# Designing a minibinder against a Bacteroidales transcriptional regulator

The surface this binder covers is a largely helical face of a Bacteroidales transcriptional regulator, lined with hydrophobic side chains and edged with charged ones. The 84-residue minibinder lays its second and third helices along it. The structures and binding effects described here, however plausible, are computed predictions and not measurements.

Target sequence: MENLITPTMKDEILSILVANCELNRCLTSALPKPLLDIAKSRNNLQAIFNQFCKFGFLSRGVIGSNSISVIVNIEAHDFLSRGGFTAQEEILKANINKLGLELESLSKELEPKFAEKASTIMTIANNILSVVGVLGR

Starting binder: SPSLEELAEEFTRRIKNSLSDPAALARVLLEILGVVKRELQRLEDGADDDDLDEAKERFARFLRPMIRALRIAHDYLEARSAAQ

In silico complex, binder last:
Amino acid sequence: MENLITPTMKDEILSILVANCELNRCLTSALPKPLLDIAKSRNNLQAIFNQFCKFGFLSRGVIGSNSISVIVNIEAHDFLSRGGFTAQEEILKANINKLGLELESLSKELEPKFAEKASTIMTIANNILSVVGVLGR
Amino acid sequence: SPSLEELAEEFTRRIKNSLSDPAALARVLLEILGVVKRELQRLEDGADDDDLDEAKERFARFLRPMIRALRIAHDYLEARSAAQ
């Protein structure tokens, strides 16, 4: 999986930004080698910054020739305190497993206990909604 | 309006194309859950219908590819966690 952007990679980058930037201030600095080392490429780092802007973690995320210019929002602090991208992917992975098991059960037993299945399906849907609410802005 | 078979094909494609985008993957999963809920309700409402067995088989033909696509997604995310 070359060029895979992982939740750990994004959490590390966001953590560095949160740790080194004052809220609501534009930080302009030379392009930090640690961020490039984590992202593996300039294209990956720009994609990650763009996603952070889309999610509201950054108000500004610009990579110039030899510099970056960022504004970090409080939402980034809050997101990391809740476990960041890694936590959200674990919730999603667990609920994909639960959904697969429920669909297997349904495919083997299409019988009249539909109300009980509806309750389990609603629980899975609510867990997945929580991930969309955090990551789907 | 797409058939269950067409929906299964579309959802499979979207899952495979969304493996590295958790929000997009989550949205596909919610759509799948919506179809499952709708079809469970339809089967319950038609429990006495003469064509119930055929309706169940159509639903099973939807469920089987969804189970396979979900396994692909789970295994991808599991491998990603292990590589961290």

Each round makes substitutions in the binder and compares the result with the reference, the best design so far. The reference stays unchanged unless a variant ranks higher.

1. Leu29 to Lys with Leu70 to Tyr ranks far lower, and no reliable binding arrangement emerges. In the reference, both leucines meet target Ile96, with Leu29 also reaching target Ile128 and Leu70 reaching target Leu99 and Leu103. A charge and a bulky phenol probably both fit poorly in this oily core, though either could be responsible.

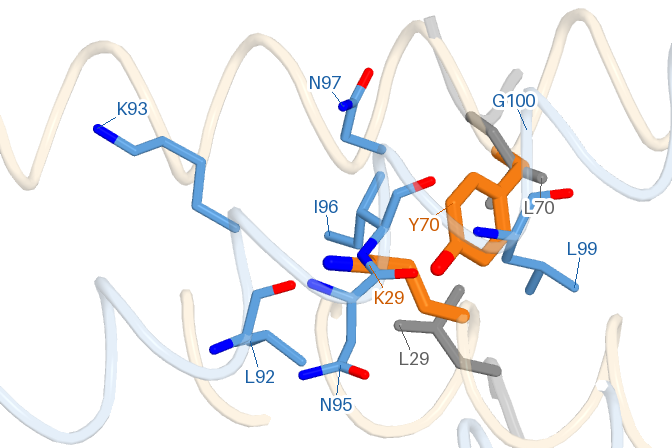
Leu29 to Lys and Leu70 to Tyr, overlaid on the reference pose near target Ile96 and Leu99, with old side chains gray, new ones orange and target residues blue. Each close-up shows one of several predicted models, with close polar atoms joined by dashes; the text goes by what most predictions agree on, which may be fewer bonds.

2. Phe59 to Ile and Arg80 to Trp are predicted to destabilize the complex greatly, leaving its geometry uncertain. Phe59 originally rests against target Leu110, while Arg80 touches target Pro7 and forms a salt bridge with target Glu89. Tryptophan cannot replace that charge pairing, and isoleucine has less reach than phenylalanine.

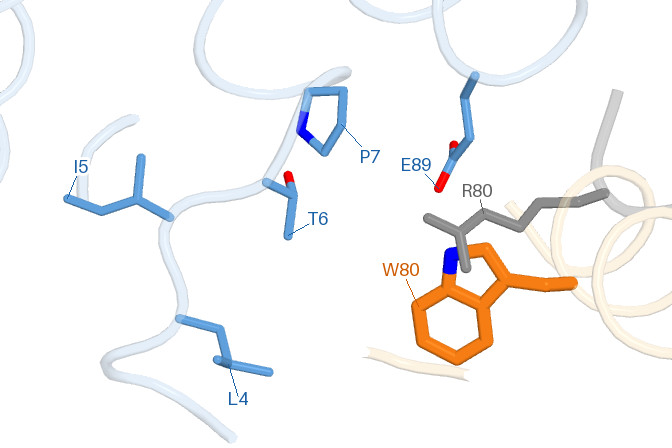
Arg80 to Trp beside target Pro7 and Glu89.

3. With Leu29 to Ile and Leu30 to Ile, the ranking holds about level. Position 29 keeps target Ile96 but loses Ile128; position 30 keeps target Ile128 and Leu129 but loses Ala125 and Val132. Retained hydrophobic character and new contacts elsewhere may offset these losses.

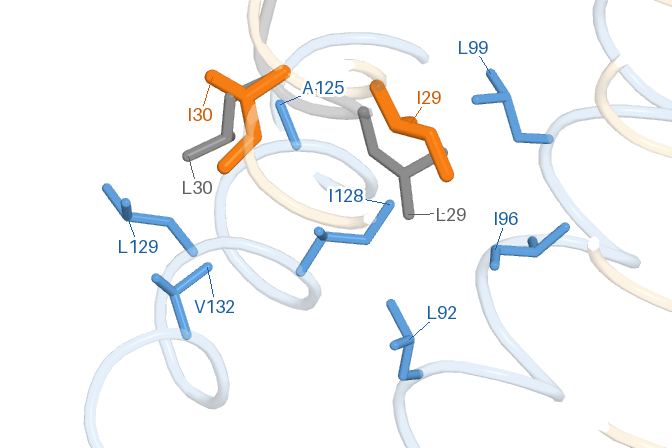
Leu29 to Ile and Leu30 to Ile among target Ile96, Ile128 and Leu129.

4. Ile67 to Val plus Ala73 to His leaves predicted stability essentially unchanged. The smaller valine still reaches target Leu103 and Glu104. Histidine only grazes target Ile96, which the alanine sits against, so its extra bulk seems to add little.

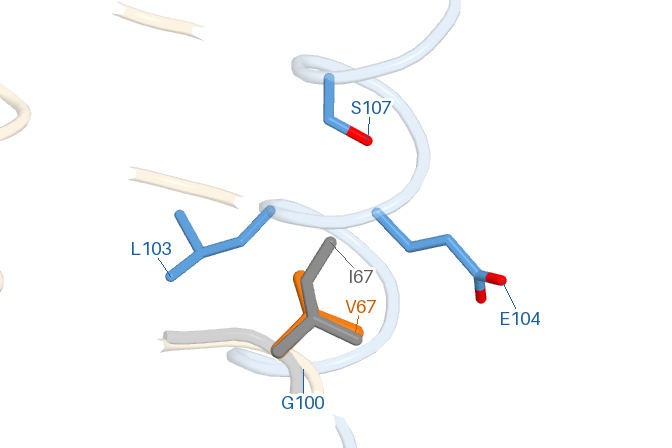
Ile67 to Val near target Leu103 and Glu104.

5. Leu30 to Phe and Leu63 to Ile together rank about even with the reference. Phe30 retains target Ala125 and Leu129 but gives up Ile128 and Val132, while Ile63 holds target Leu103 and releases Leu106 and Ser107. Binder Leu33 picks up target Ile128, suggesting that neighboring hydrophobic residues can cover for each other.

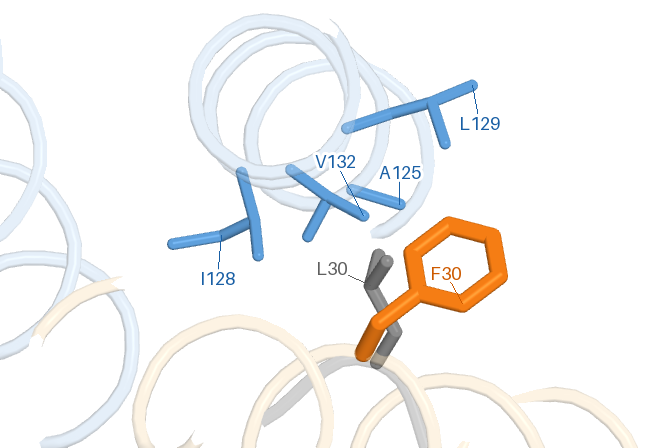
Leu30 to Phe facing target Ala125, Ile128, Leu129 and Val132.

6. Combining Ala26 to Met with Ala73 to Arg ranks much lower, with no dependable model of the complex. Ala26 lies just within reach of target Leu92, Ile128 and Val132, and Ala73 sits against target Ile96. Long side chains may crowd these spots, and arginine brings charge near a hydrophobic patch.

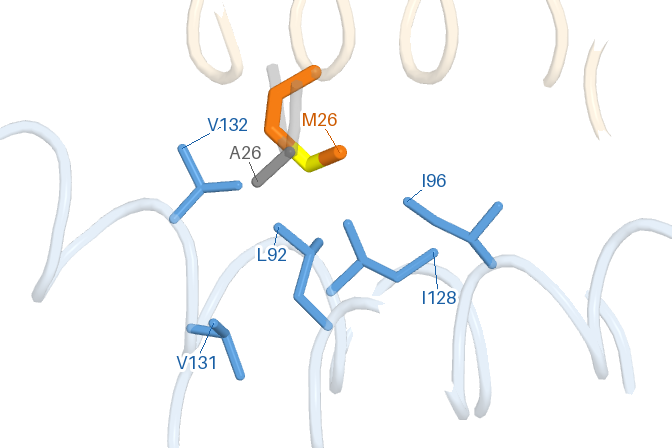
Ala26 to Met near target Leu92, Ile128 and Val132.

7. Leu25 to Trp with Ile67 to Lys is predicted to destabilize the complex. Tryptophan keeps the leucine's partners, target Leu92 and Ile96. Lys67 gains a salt bridge to target Glu104 but loses target Leu103, and binder Arg71 loses its own bridge to that glutamate. The lysine thus appears to replace an existing charge pair at the expense of packing.

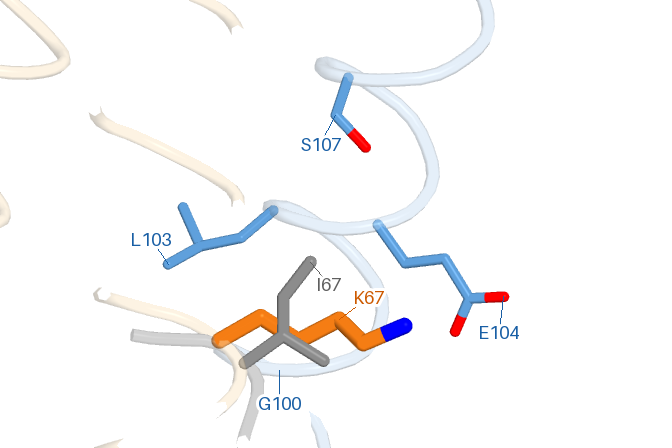
Ile67 to Lys beside target Leu103 and Glu104.

8. Ala26 to Arg and Ala60 to Gly rank far below the reference. Arginine turns the alanine's glancing contacts into closer ones with target Leu92, Val131, Val132 and Leu135, all hydrophobic and poor company for a charge. Gly60 brushes target Leu110, where alanine has no consistent contact, but glycine may also loosen the binder's third helix.

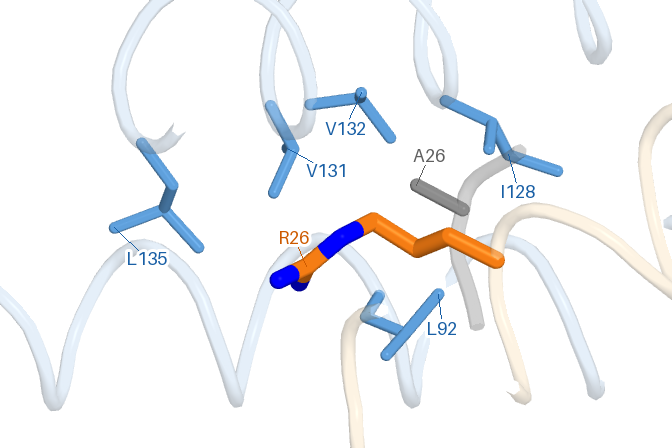
Ala26 to Arg among target Leu92, Val131, Val132 and Leu135.

9. Glu44 to Gln with Leu52 to Tyr is predicted to stabilize the complex, and this variant becomes the reference. Position 44 stays against target Phe114, now without a negative charge beside the ring. Tyr52 lightly touches target Pro112 and Phe114, whereas the leucine has no lasting partner. Either substitution could supply the gain.

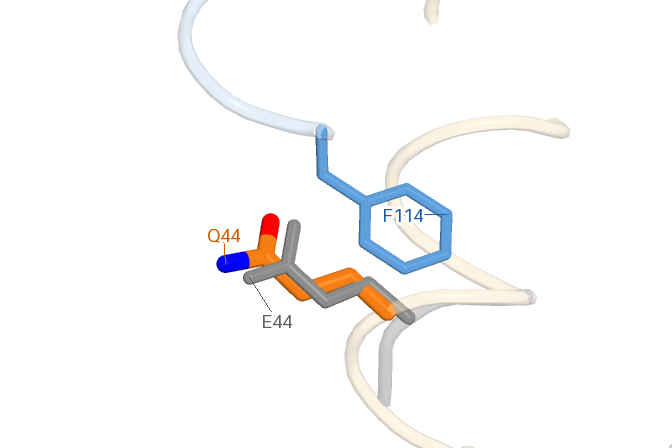
Glu44 to Gln next to target Phe114.

10. Leu33 to Ile and Ala47 to Glu make little difference to the ranking. Ile33 keeps target Leu99, Ile121 and Ala125, losing Ile124. Glu47 brings a previously uninvolved loop position near the like charge of target Glu111; any repulsion is apparently mild or offset.

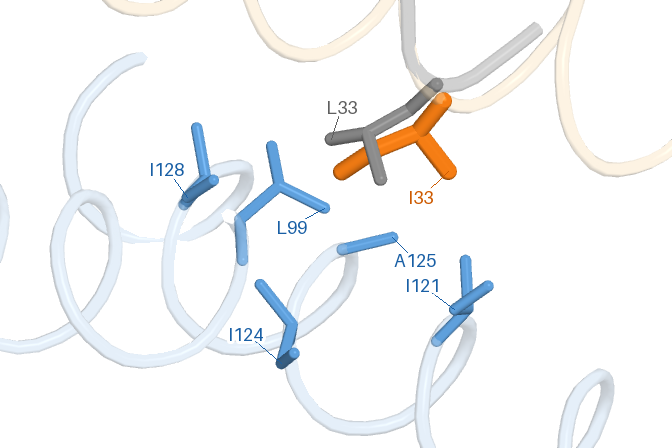
Leu33 to Ile among target Leu99, Ile121, Ile124 and Ala125.

11. Ser20 to Val together with Gln84 to Leu ranks higher, and both carry forward into the new reference. Val20 drops the serine's faint contact with target Arg137. Leu84 stays against target Thr8 without the glutamine's hydrogen bond. Binder Arg27 gains a hydrogen bond to the backbone of target Gly136, but other contacts disappear, so the contacts do not clearly explain the gain.

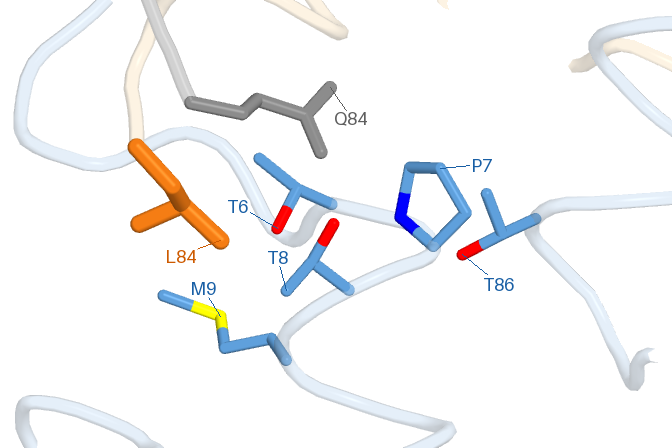
Gln84 to Leu beside target Thr8.

12. After Ile67 to Arg and Glu78 to Asn, predicted stability is about the same. Arginine adds a salt bridge to target Glu104 while keeping the Leu103 contact that lysine loses in round 7. Asn78 trades packing and a salt bridge with target Lys93 for a hydrogen bond. Gain and loss may cancel.

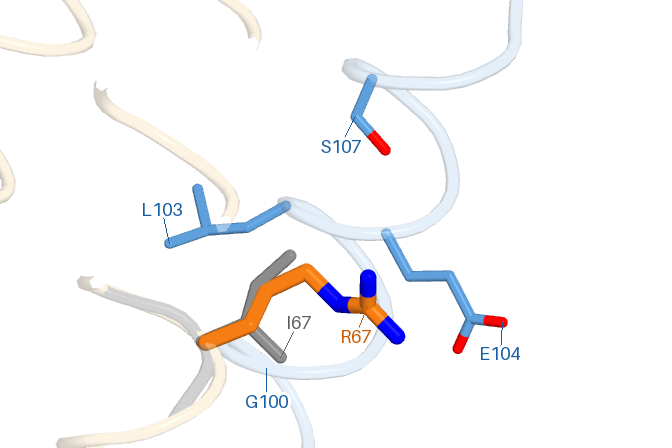
Ile67 to Arg near target Leu103 and Glu104.

13. Leu25 to Phe plus Glu78 to Tyr is predicted to destabilize the complex severely. Phenylalanine presses against target Leu92 and Ile96, which Leu25 now only skims, while tyrosine loses the salt bridge to target Lys93 and scarcely reaches it. Because the Asn78 variant holds level without that bridge, its loss is probably not the whole explanation. Crowding at position 25 would also fit round 7.

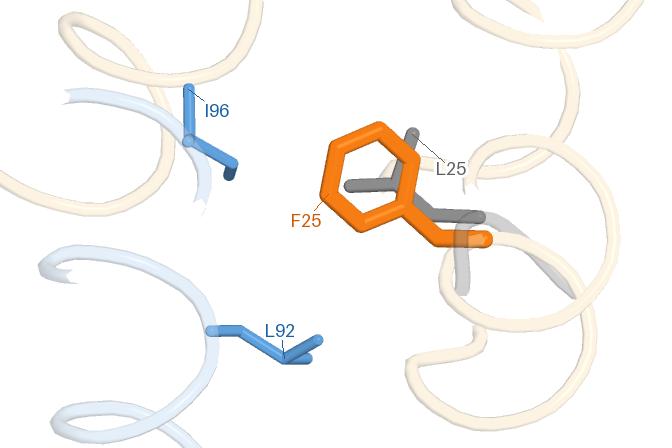
Leu25 to Phe against target Leu92 and Ile96.

14. Gln44 to Glu and Leu84 to Gln, both returns to starting residues, rank lower. Glu44 still meets target Phe114. Gln84 restores hydrogen bonding to target Thr8 and adds contacts with Thr6 and Pro7, but binder Arg27 loses target Val132 and Gly136. Since Val20 and Tyr52 remain, at least one of Gln44 and Leu84 appears to matter.

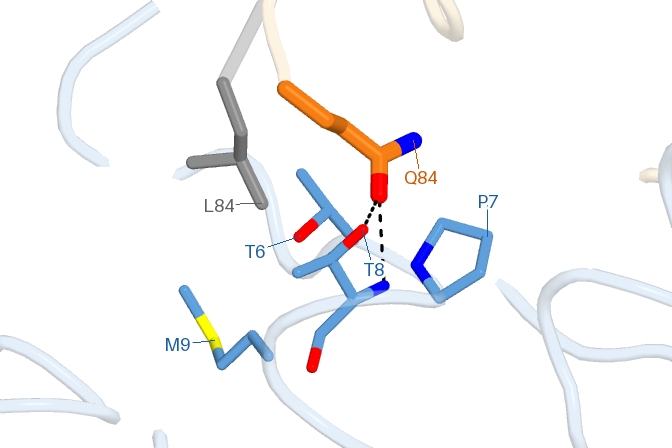
Leu84 to Gln alongside target Thr6, Pro7 and Thr8.

15. Pairing Ile67 to Arg with Leu70 to Val is predicted to destabilize the complex. Val70 keeps target Ile96, Leu99 and Leu103, and Arg67 bridges to target Glu104, but binder positions 36, 63 and 67 all lose target Leu103. Arg67 is tolerated in round 12, which casts suspicion on the shorter valine without isolating it.

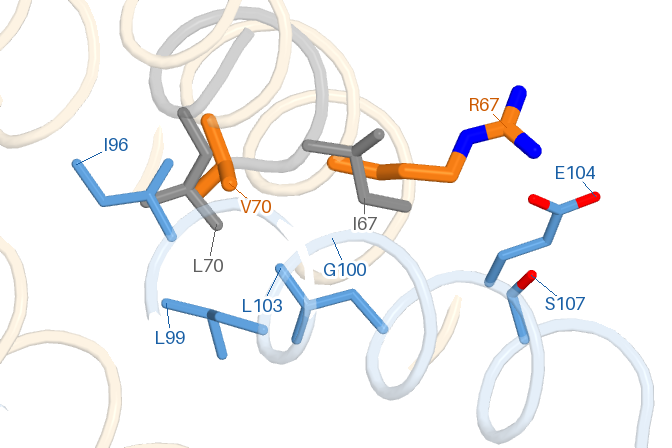
Leu70 to Val and Ile67 to Arg near target Ile96, Leu99, Leu103 and Glu104.

16. Glu78 to Asp with Arg80 to Glu ranks below the reference. Aspartate preserves the salt bridge to target Lys93, though not the packing. Position 80 shifts from target Leu4 to Pro7, and its attraction to target Glu89 becomes a like-charge encounter, the likelier cause of the drop.

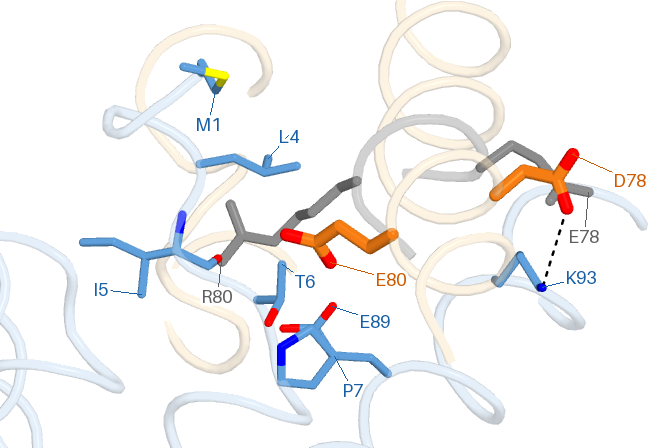
Glu78 to Asp and Arg80 to Glu near target Lys93 and Glu89.

The best design overall comes from round 11. It carries Ser20 to Val, Glu44 to Gln, Leu52 to Tyr and Gln84 to Leu, ranks far higher than the start, and has a confidently predicted interface.

Final binder: SPSLEELAEEFTRRIKNSLVDPAALARVLLEILGVVKRELQRLQDGADDDDYDEAKERFARFLRPMIRALRIAHDYLEARSAAL

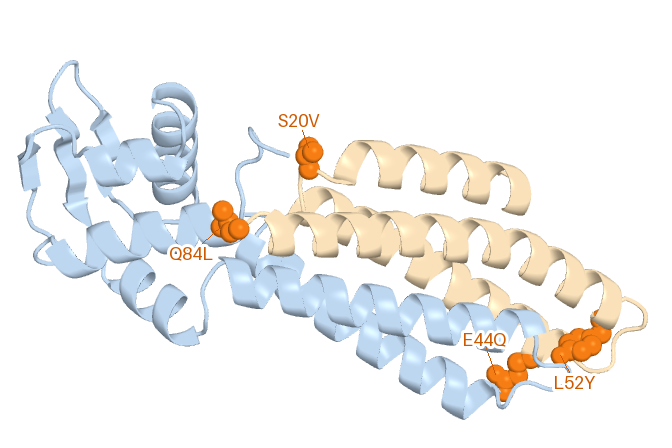
The final complex, with the target pale blue, the binder pale orange and side chains that differ from the start as orange spheres.

The predictions favor a hydrophobic core at binder positions 29, 30, 33, 63 and 70, covering target Ile96, Leu99, Leu103, Ile121 and Ile128. Leucine serves throughout, and variants with isoleucine at 29, 30, 33 or 63 hold level. Ile67 extends this core, though valine is tolerated. Around target Phe114, the preferred set is Leu40, Leu43, neutral Gln44 and Tyr52. Along the third helix, the predictions favor Arg80 opposite target Glu89, an acid or small hydrogen-bonding residue at 78 opposite target Lys93, and a terminal Leu84 against target Thr8.

Although paired substitutions leave individual blame uncertain, the predictions argue against aromatics at 25, long side chains at 26, charge at 29, resizing Leu70 and removing the positive charge at 80. They also give little reason to add a salt bridge at the expense of packing around target Leu103.